# Mutating a minibinder against a UPF0033 domain-containing protein

The target, a UPF0033 domain-containing protein from Sphingomonadaceae, or possibly one domain of it: MSGSPLLVDARGMRCPWPVLRVARAARQAGAGVTIHVVADDPAAPGELARLVAANGWSISPADTAIGRGSAITVPPRD

The starting minibinder, 70 residues long: NALFYKFGILMWVKIYSAVEDALEKNPGISVREIVEAFKKSDDPELARAAREYESPFYEIVYLIYEELKQ

Folding the sequences together gives this model.
Amino acid sequence: MSGSPLLVDARGMRCPWPVLRVARAARQAGAGVTIHVVADDPAAPGELARLVAANGWSISPADTAIGRGSAITVPPRD
Amino acid sequence: NALFYKFGILMWVKIYSAVEDALEKNPGISVREIVEAFKKSDDPELARAAREYESPFYEIVYLIYEELKQ
């Protein structure tokens, strides 16, 4: 059973910071993690998509503990 | 912000990760020392950025350094 998703609260932050915080969380947690991120900068969804695509992760809308945001899945290491 | 658009998000992520690694390996390292180390990086994109865009590169490293030191 996996642990809870990691939460990145990026409300009030402007790009690039929400994306950098997500990247750091993924790096620190390693593989096989779900990251919930909530950001209100209108540029954040596009920049998060670029991060996700570059790493082969996935992103989808999600309800998080602090509101509507996104879930980023970092797949298990092979 | 011209600084953000100069390098793009993926370069920012690379720099962030490398500054974090440098601080982990040497918690007393200075921003200047980190930038000088980037000039000699095995990643040619980072090394080129540090040499060719020294002033904006220094500013990015400084911002990330301060973020990580919070």

The target site is mostly helical. Pro16, Trp17, Val19, Leu20, Ala23, Leu51 and Ala54 offer nonpolar surface, while Arg21, Arg24, Arg27, Gln28, Glu47 and Arg50 supply charged and polar groups. The binder meets it mainly through helix 2, with support from helices 1 and 5.

None of these binders has been made or tested, so all structures and binding effects are predictions. Each variant is compared with the parent sequence, the best design up to that point, and replaces it only when predicted to bind better. Mutations are always in the binder.

## 1. Position 20

Glu20, in helix 2, lies against the target's Arg24, forms salt bridges with Arg24 and Arg27, and hydrogen-bonds to Gln28. Is it true that aspartate in place of Glu20 changes predicted binding very little?

True, and the parent sequence stays. Asp20 gives up the packing and the hydrogen bond but keeps the salt bridges, which suggests that charge matters more here than reach.

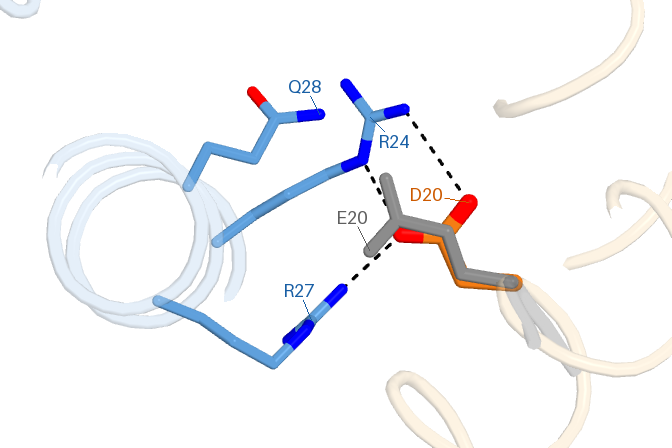
Aspartate (orange) in place of Glu20 (gray), with the target's Arg24, Arg27 and Gln28 in blue. Each close-up shows one of several predicted models, with close polar atoms joined by dashes; a bond that most other predictions lack is treated as absent in the text.

## 2. Positions 10, 21 and 67

Leu10 touches the target's Ala54, Asp21 pairs with its Arg27, and Glu67 rests on its Trp17 while pairing with Arg21. What do aspartate in place of Leu10, glutamate in place of Asp21 and leucine in place of Glu67 do to affinity?

They lower predicted affinity sharply. The binder cannot be placed reliably on the target, so its new contacts are unknown. A charge facing Ala54 and the loss of an acid beside Arg21 are plausible causes, but neither is isolated.

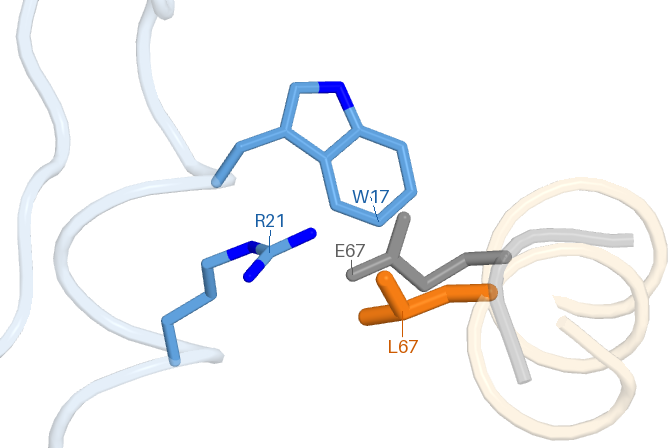
Leucine in place of Glu67, with the target's Trp17 and Arg21.

## 3. Position 67

Does aspartate in place of Glu67, the helix 5 partner of the target's Trp17 and Arg21, help or hurt?

It helps predicted binding and is carried forward. Asp67 still leans on Trp17 and forms the salt bridge to Arg21, so the contacts do not explain the gain. A shorter acid may lose less freedom of motion on binding.

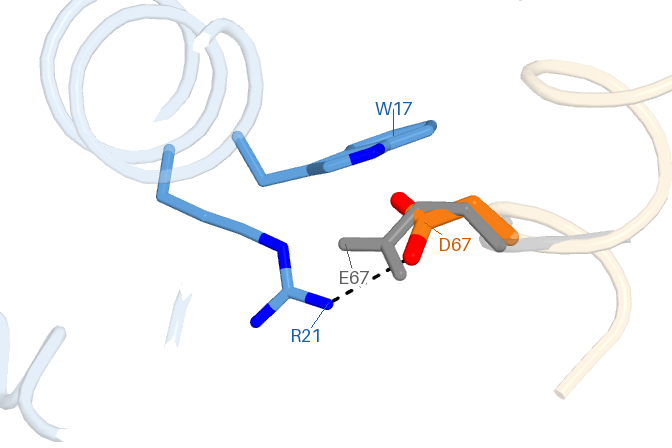
Aspartate in place of Glu67, with the target's Trp17 and Arg21.

## 4. Position 20

With Asp67 in the parent sequence, Glu20 still meets the target's Arg24, Arg27 and Gln28. Is it true that aspartate in place of Glu20 makes little difference in this setting?

True, as modelled, and Glu20 stays. Asp20 keeps the salt bridges and, this time, the packing against Arg24. The hydrogen bond to Gln28 again appears dispensable.

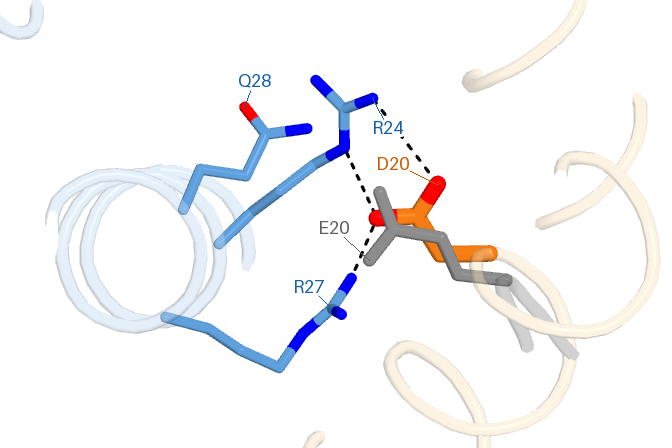
Aspartate in place of Glu20, with the target's Arg24, Arg27 and Gln28.

## 5. Positions 9, 10 and 16

Along helix 2, Ile9 sits against the target's Pro16, Val19, Glu47 and Arg50, Leu10 against its Ala54, and Tyr16 against its Leu20 and Arg24. What happens to affinity with threonine in place of Ile9, tryptophan in place of Leu10 and phenylalanine in place of Tyr16?

It is predicted to fall steeply. Thr9 keeps Val19 and hydrogen-bonds to Glu47 but lets go of Pro16 and Arg50. Trp10 and Phe16 retain their predecessors' partners, while the binder's Val13 loses the target's Leu20. Thinner nonpolar packing is a likely cause, though no single mutation can be blamed.

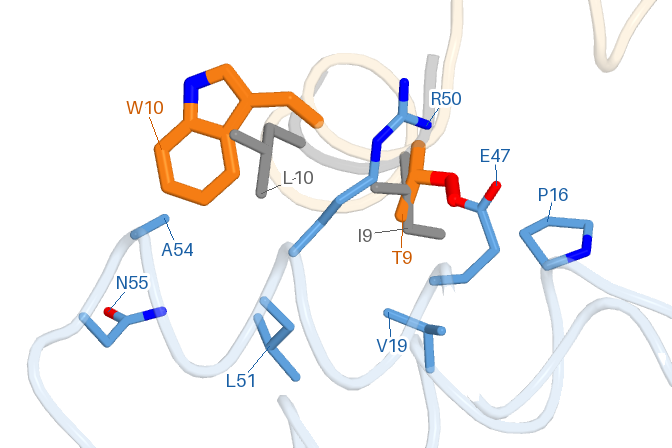
Threonine in place of Ile9 and tryptophan in place of Leu10, among target residues including Pro16, Val19, Glu47, Arg50 and Ala54.

## 6. Positions 9, 16 and 20

Ile9 and Tyr16 cover the target surface around Val19 and Leu20, and Glu20 pairs with its Arg24 and Arg27. Do arginine in place of Ile9, aspartate in place of Tyr16 and tyrosine in place of Glu20 help or hurt?

They hurt predicted binding. New salt bridges join Arg9 to the target's Glu47, Asp16 to its Arg24 and Arg27, and the binder's Asp67 to Arg24. The binder's Leu10 also reaches the target's Leu51. However, Arg9 leaves Val19 and Arg50, Tyr20 touches only the target's Gln28, and the binder's Phe4 and Val13 lose Glu47 and Leu20, respectively. Added charge pairs apparently cannot make up for the disturbed packing.

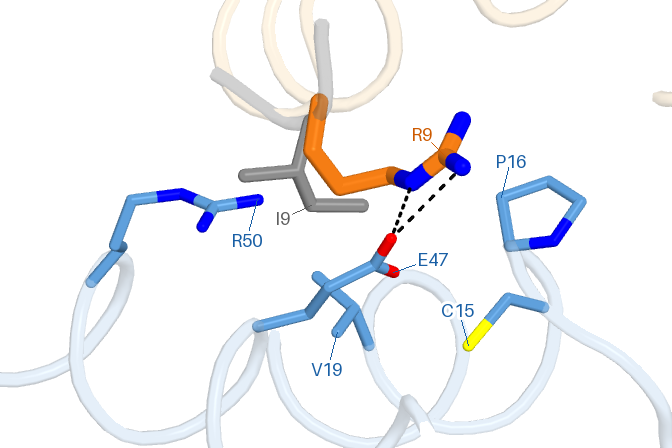
Arginine in place of Ile9, with the target's Cys15, Pro16, Val19, Glu47 and Arg50.

## 7. Position 17

Ser17, in helix 2, lies against the target's Arg27. Is it true that alanine in place of Ser17 changes binding very little?

False. Predicted binding improves, and Ala17 joins the parent sequence. It touches the same arginine, so the gain may come from alanine's greater preference for helices, or from removing a hydroxyl that is costly to shield from water.

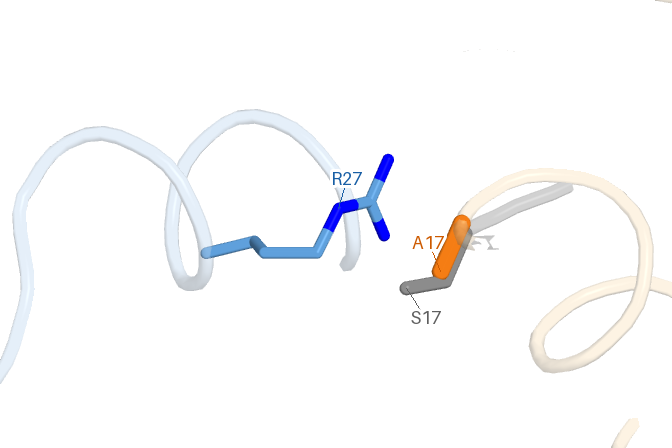
Alanine in place of Ser17, with the target's Arg27.

## 8. Positions 38, 53 and 54

Phe38 in helix 3, Tyr53 in a loop and Glu54 in helix 5 make no lasting contact with the target. What do leucine in place of Phe38, asparagine in place of Tyr53 and proline in place of Glu54 do to affinity?

They raise predicted affinity, and all three are kept. The new residues do not engage the target either, so contacts offer no explanation. Proline often suits the start of a helix, and the set may settle the binder's fold, but the credit cannot be divided.

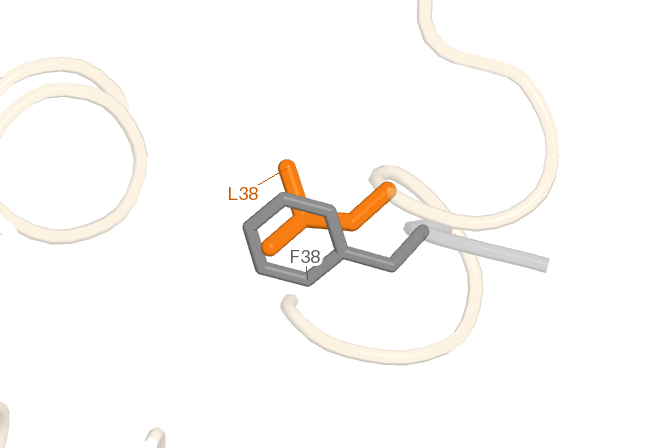
Leucine in place of Phe38, with no target residue near enough to draw.

## 9. Position 6

Lys6, in helix 1, has no regular partner on the target. Does alanine in place of Lys6 help or hurt?

Neither, by prediction, so Lys6 stays. Ala6 also remains off the interface. The binder's Phe4 picks up the target's Cys15, without evident benefit.

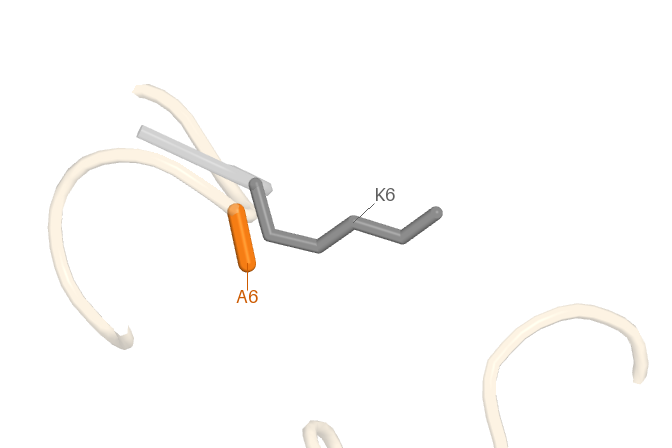
Alanine in place of Lys6, with no target residue in drawing range.

## 10. Position 12

Tryptophan 12, in helix 2, covers the target's Pro16 and Leu20. Is it true that isoleucine in place of Trp12 leaves binding much the same?

False. Predicted binding deteriorates, although Ile12 touches the same residues and the binder's Val13 regains a contact with Leu20 that the parent sequence now lacks. A broad indole ring probably covers this patch more fully than a small branched side chain.

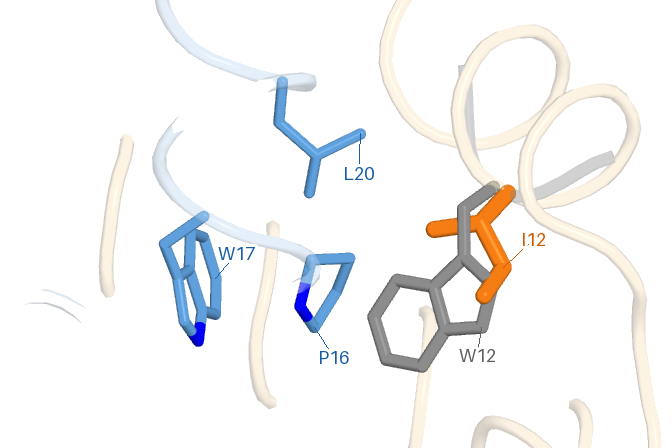
Isoleucine in place of Trp12, with the target's Pro16, Trp17 and Leu20.

## 11. Position 5

Tyr5, in helix 1, has no consistent hold on the target. What does histidine in place of Tyr5 do to affinity?

It leaves computed affinity about unchanged and is not kept. His5 finds no partner either, which probably explains the tolerance.

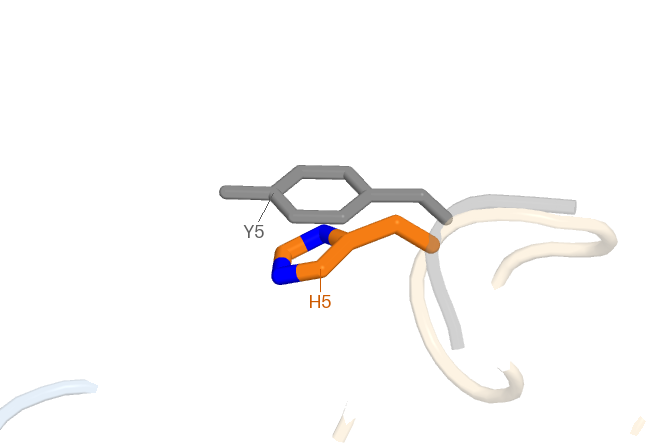
Histidine in place of Tyr5, with no target residue close enough to show.

## 12. Position 2

Ala2 lies in helix 1, outside the interface. Does serine in place of Ala2 help or hurt?

Neither, as modelled, and the parent sequence stands. The added hydroxyl makes no lasting contact with the target.

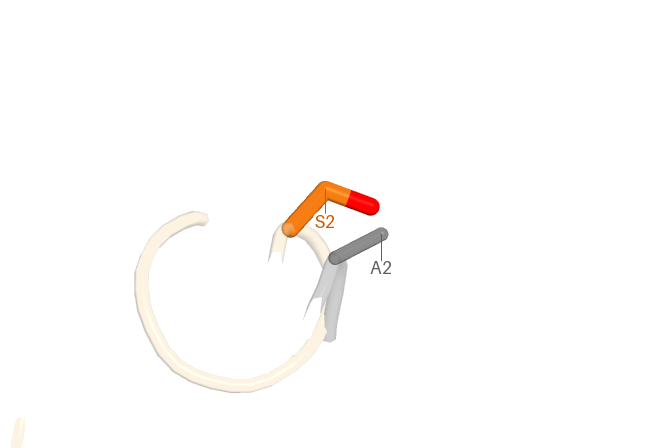
Serine in place of Ala2, with no target residue near enough to draw.

## 13. Positions 4, 6 and 22

Phe4 rests on the target's Pro16 and Glu47, while the binder's Lys6 and Ala22 sit off the interface. Is it true that tyrosine in place of Phe4, alanine in place of Lys6 and leucine in place of Ala22 change binding very little?

True, by prediction, and none is kept. Tyr4 retains the old contacts, adds the target's Cys15 and hydrogen-bonds to Glu47, while Ala6 and Leu22 stay uninvolved. The new bond may merely replace bonds to water.

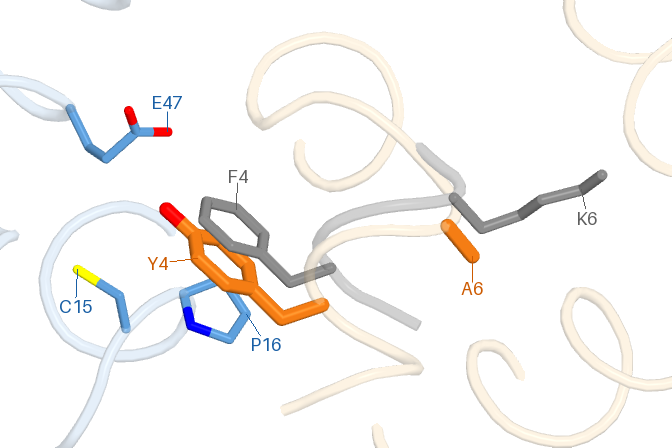
Tyrosine in place of Phe4 and alanine in place of Lys6, with the target's Cys15, Pro16 and Glu47.

## 14. Position 26

Asn26 sits in a loop without a stable target partner. What does aspartate in place of Asn26 do to affinity?

Predicted affinity stays about level, and Asn26 remains. Asp26 pairs with none of the target's arginines, suggesting that extra negative charge does little without a partner.

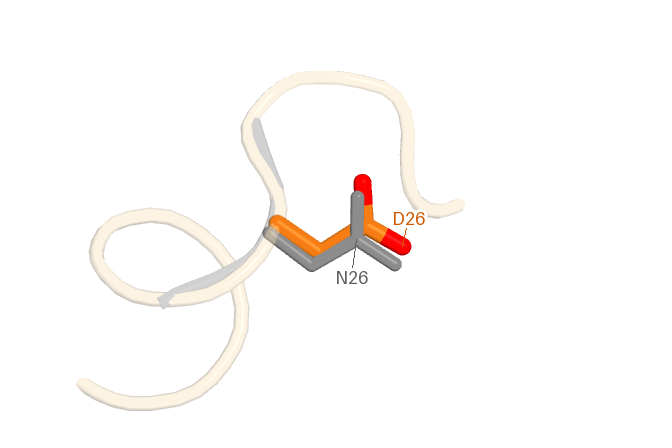
Aspartate in place of Asn26, with no target residue in drawing range.

## 15. Positions 4, 19 and 24

Phe4 meets the target's Pro16 and Glu47, whereas the binder's own Val19 and Glu24, in helix 2, lie outside the interface. Do tyrosine in place of Phe4, alanine in place of Val19 and lysine in place of Glu24 help or hurt?

Neither, in the prediction, so the parent sequence holds. Tyr4 again adds the target's Cys15 and a hydrogen bond to Glu47, while Ala19 and Lys24 gain no partners. Either aromatic ring seems acceptable at position 4, though tyrosine is not tried alone.

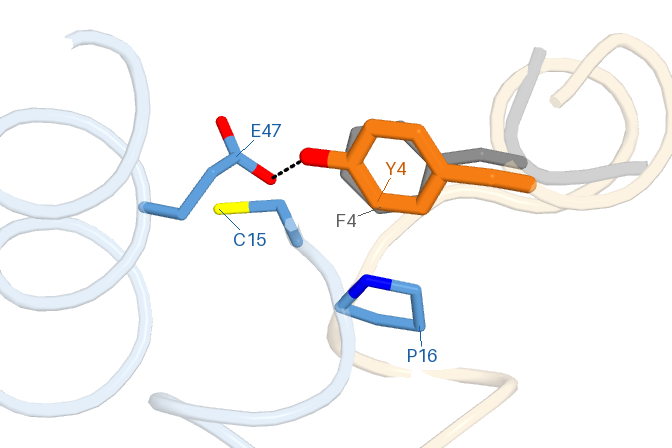
Tyrosine in place of Phe4, with the target's Cys15, Pro16 and Glu47.

## 16. Position 62

Tyr62, in helix 5, makes no sustained target contact. Is it true that serine in place of Tyr62 changes binding very little?

True, as computed, and Tyr62 stays. Ser62 is likewise off the interface, so the ring seems unnecessary for predicted binding.

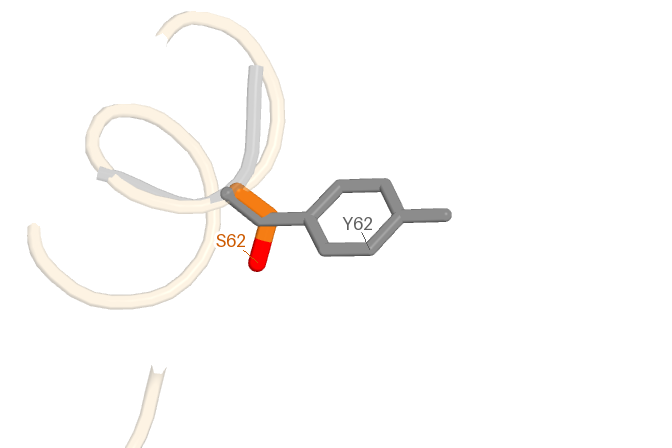
Serine in place of Tyr62, with no target residue close enough to show.

## 17. Position 64

Ile64, in helix 5, only grazes the target's Trp17. What does glycine in place of Ile64 do to affinity?

It leaves predicted affinity about the same and is not adopted. Gly64 stays at the fringe of Trp17. The binder's Leu63 loses that tryptophan while its Val13 gains the target's Leu20, shifts that may offset each other.

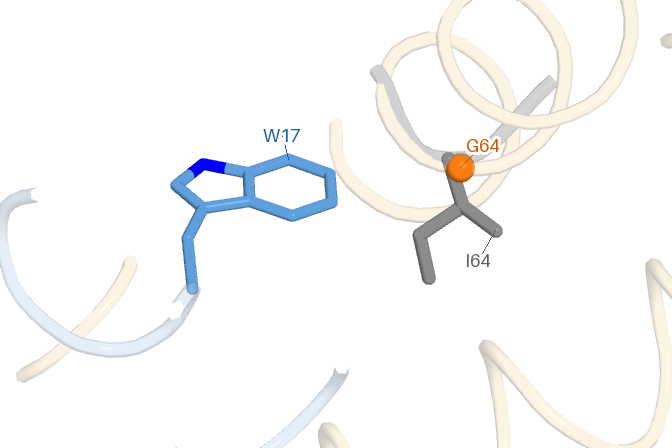
Glycine in place of Ile64, with the target's Trp17.

## 18. Position 16

In the current parent sequence, Tyr16 nestles against the target's Trp17, Leu20 and Arg24. Does tryptophan in place of Tyr16 help or hurt?

It hurts predicted binding badly. Trp16 keeps Arg24 but trades Trp17 and Leu20 for the target's Ala23 and Arg27. The binder's Glu20 loses its hydrogen bond to Gln28, and its Phe4 gains the target's Cys15. The larger ring probably cannot fit where tyrosine sits and turns away from that nonpolar patch.

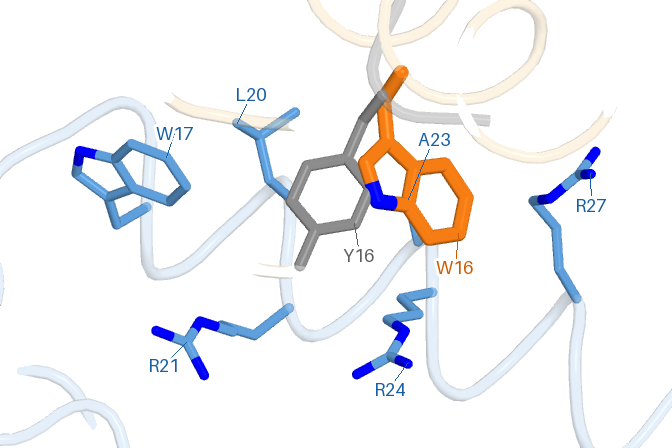
Tryptophan in place of Tyr16, with the target's Trp17, Leu20, Arg21, Ala23, Arg24 and Arg27.

## What does this target want from a binder?

The best design is variant 8, which carries Ala17, Leu38, Asn53, Pro54 and Asp67. Its interface is modelled with confidence, and it is predicted to bind far better than the starting design.

Its sequence: NALFYKFGILMWVKIYAAVEDALEKNPGISVREIVEALKKSDDPELARAARENPSPFYEIVYLIYEDLKQ

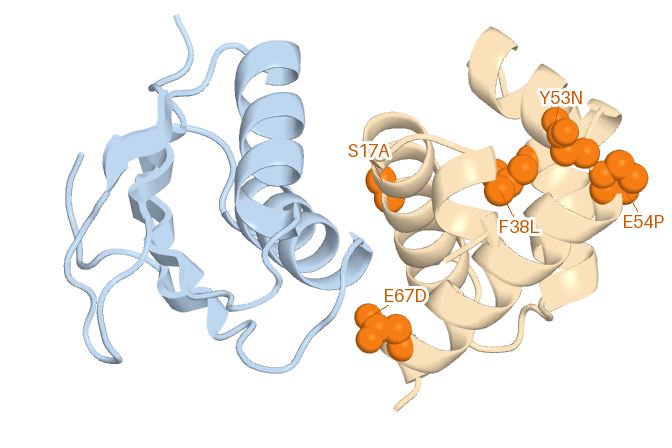
The whole final complex, with the target in pale blue, the binder in pale orange and side chains that differ from the start as orange spheres.

The predictions favor a largely nonpolar face on the binder's helix 2, where Ile9, Leu10, Trp12, Val13 and Tyr16 cover the target's Pro16, Trp17, Val19, Leu20, Ala23, Leu51 and Ala54. Single mutations give the clearest preferences: tryptophan over isoleucine at position 12, and tyrosine over tryptophan at 16. An aromatic ring at binder position 4 and leucines at 63 and 68 extend the interface.

Around that face, the predictions favor acids placed beside the target's arginines. Either glutamate or aspartate at binder position 20 serves Arg24 and Arg27, while aspartate at 67 does better than glutamate next to Arg21. Alanine is preferred to serine at 17. Mutations away from the interface can help, as the set at 38, 53 and 54 does, but most change little.

The predictions argue against shrinking the binder's Trp12 or enlarging its Tyr16. Less certainly, because the evidence comes from combined mutations, they also disfavor polar or charged residues at 9 and 10 and the removal of the acids at 20 and 67. An extra hydrogen bond or salt bridge is not enough reason to expect tighter binding, especially when it costs nonpolar packing.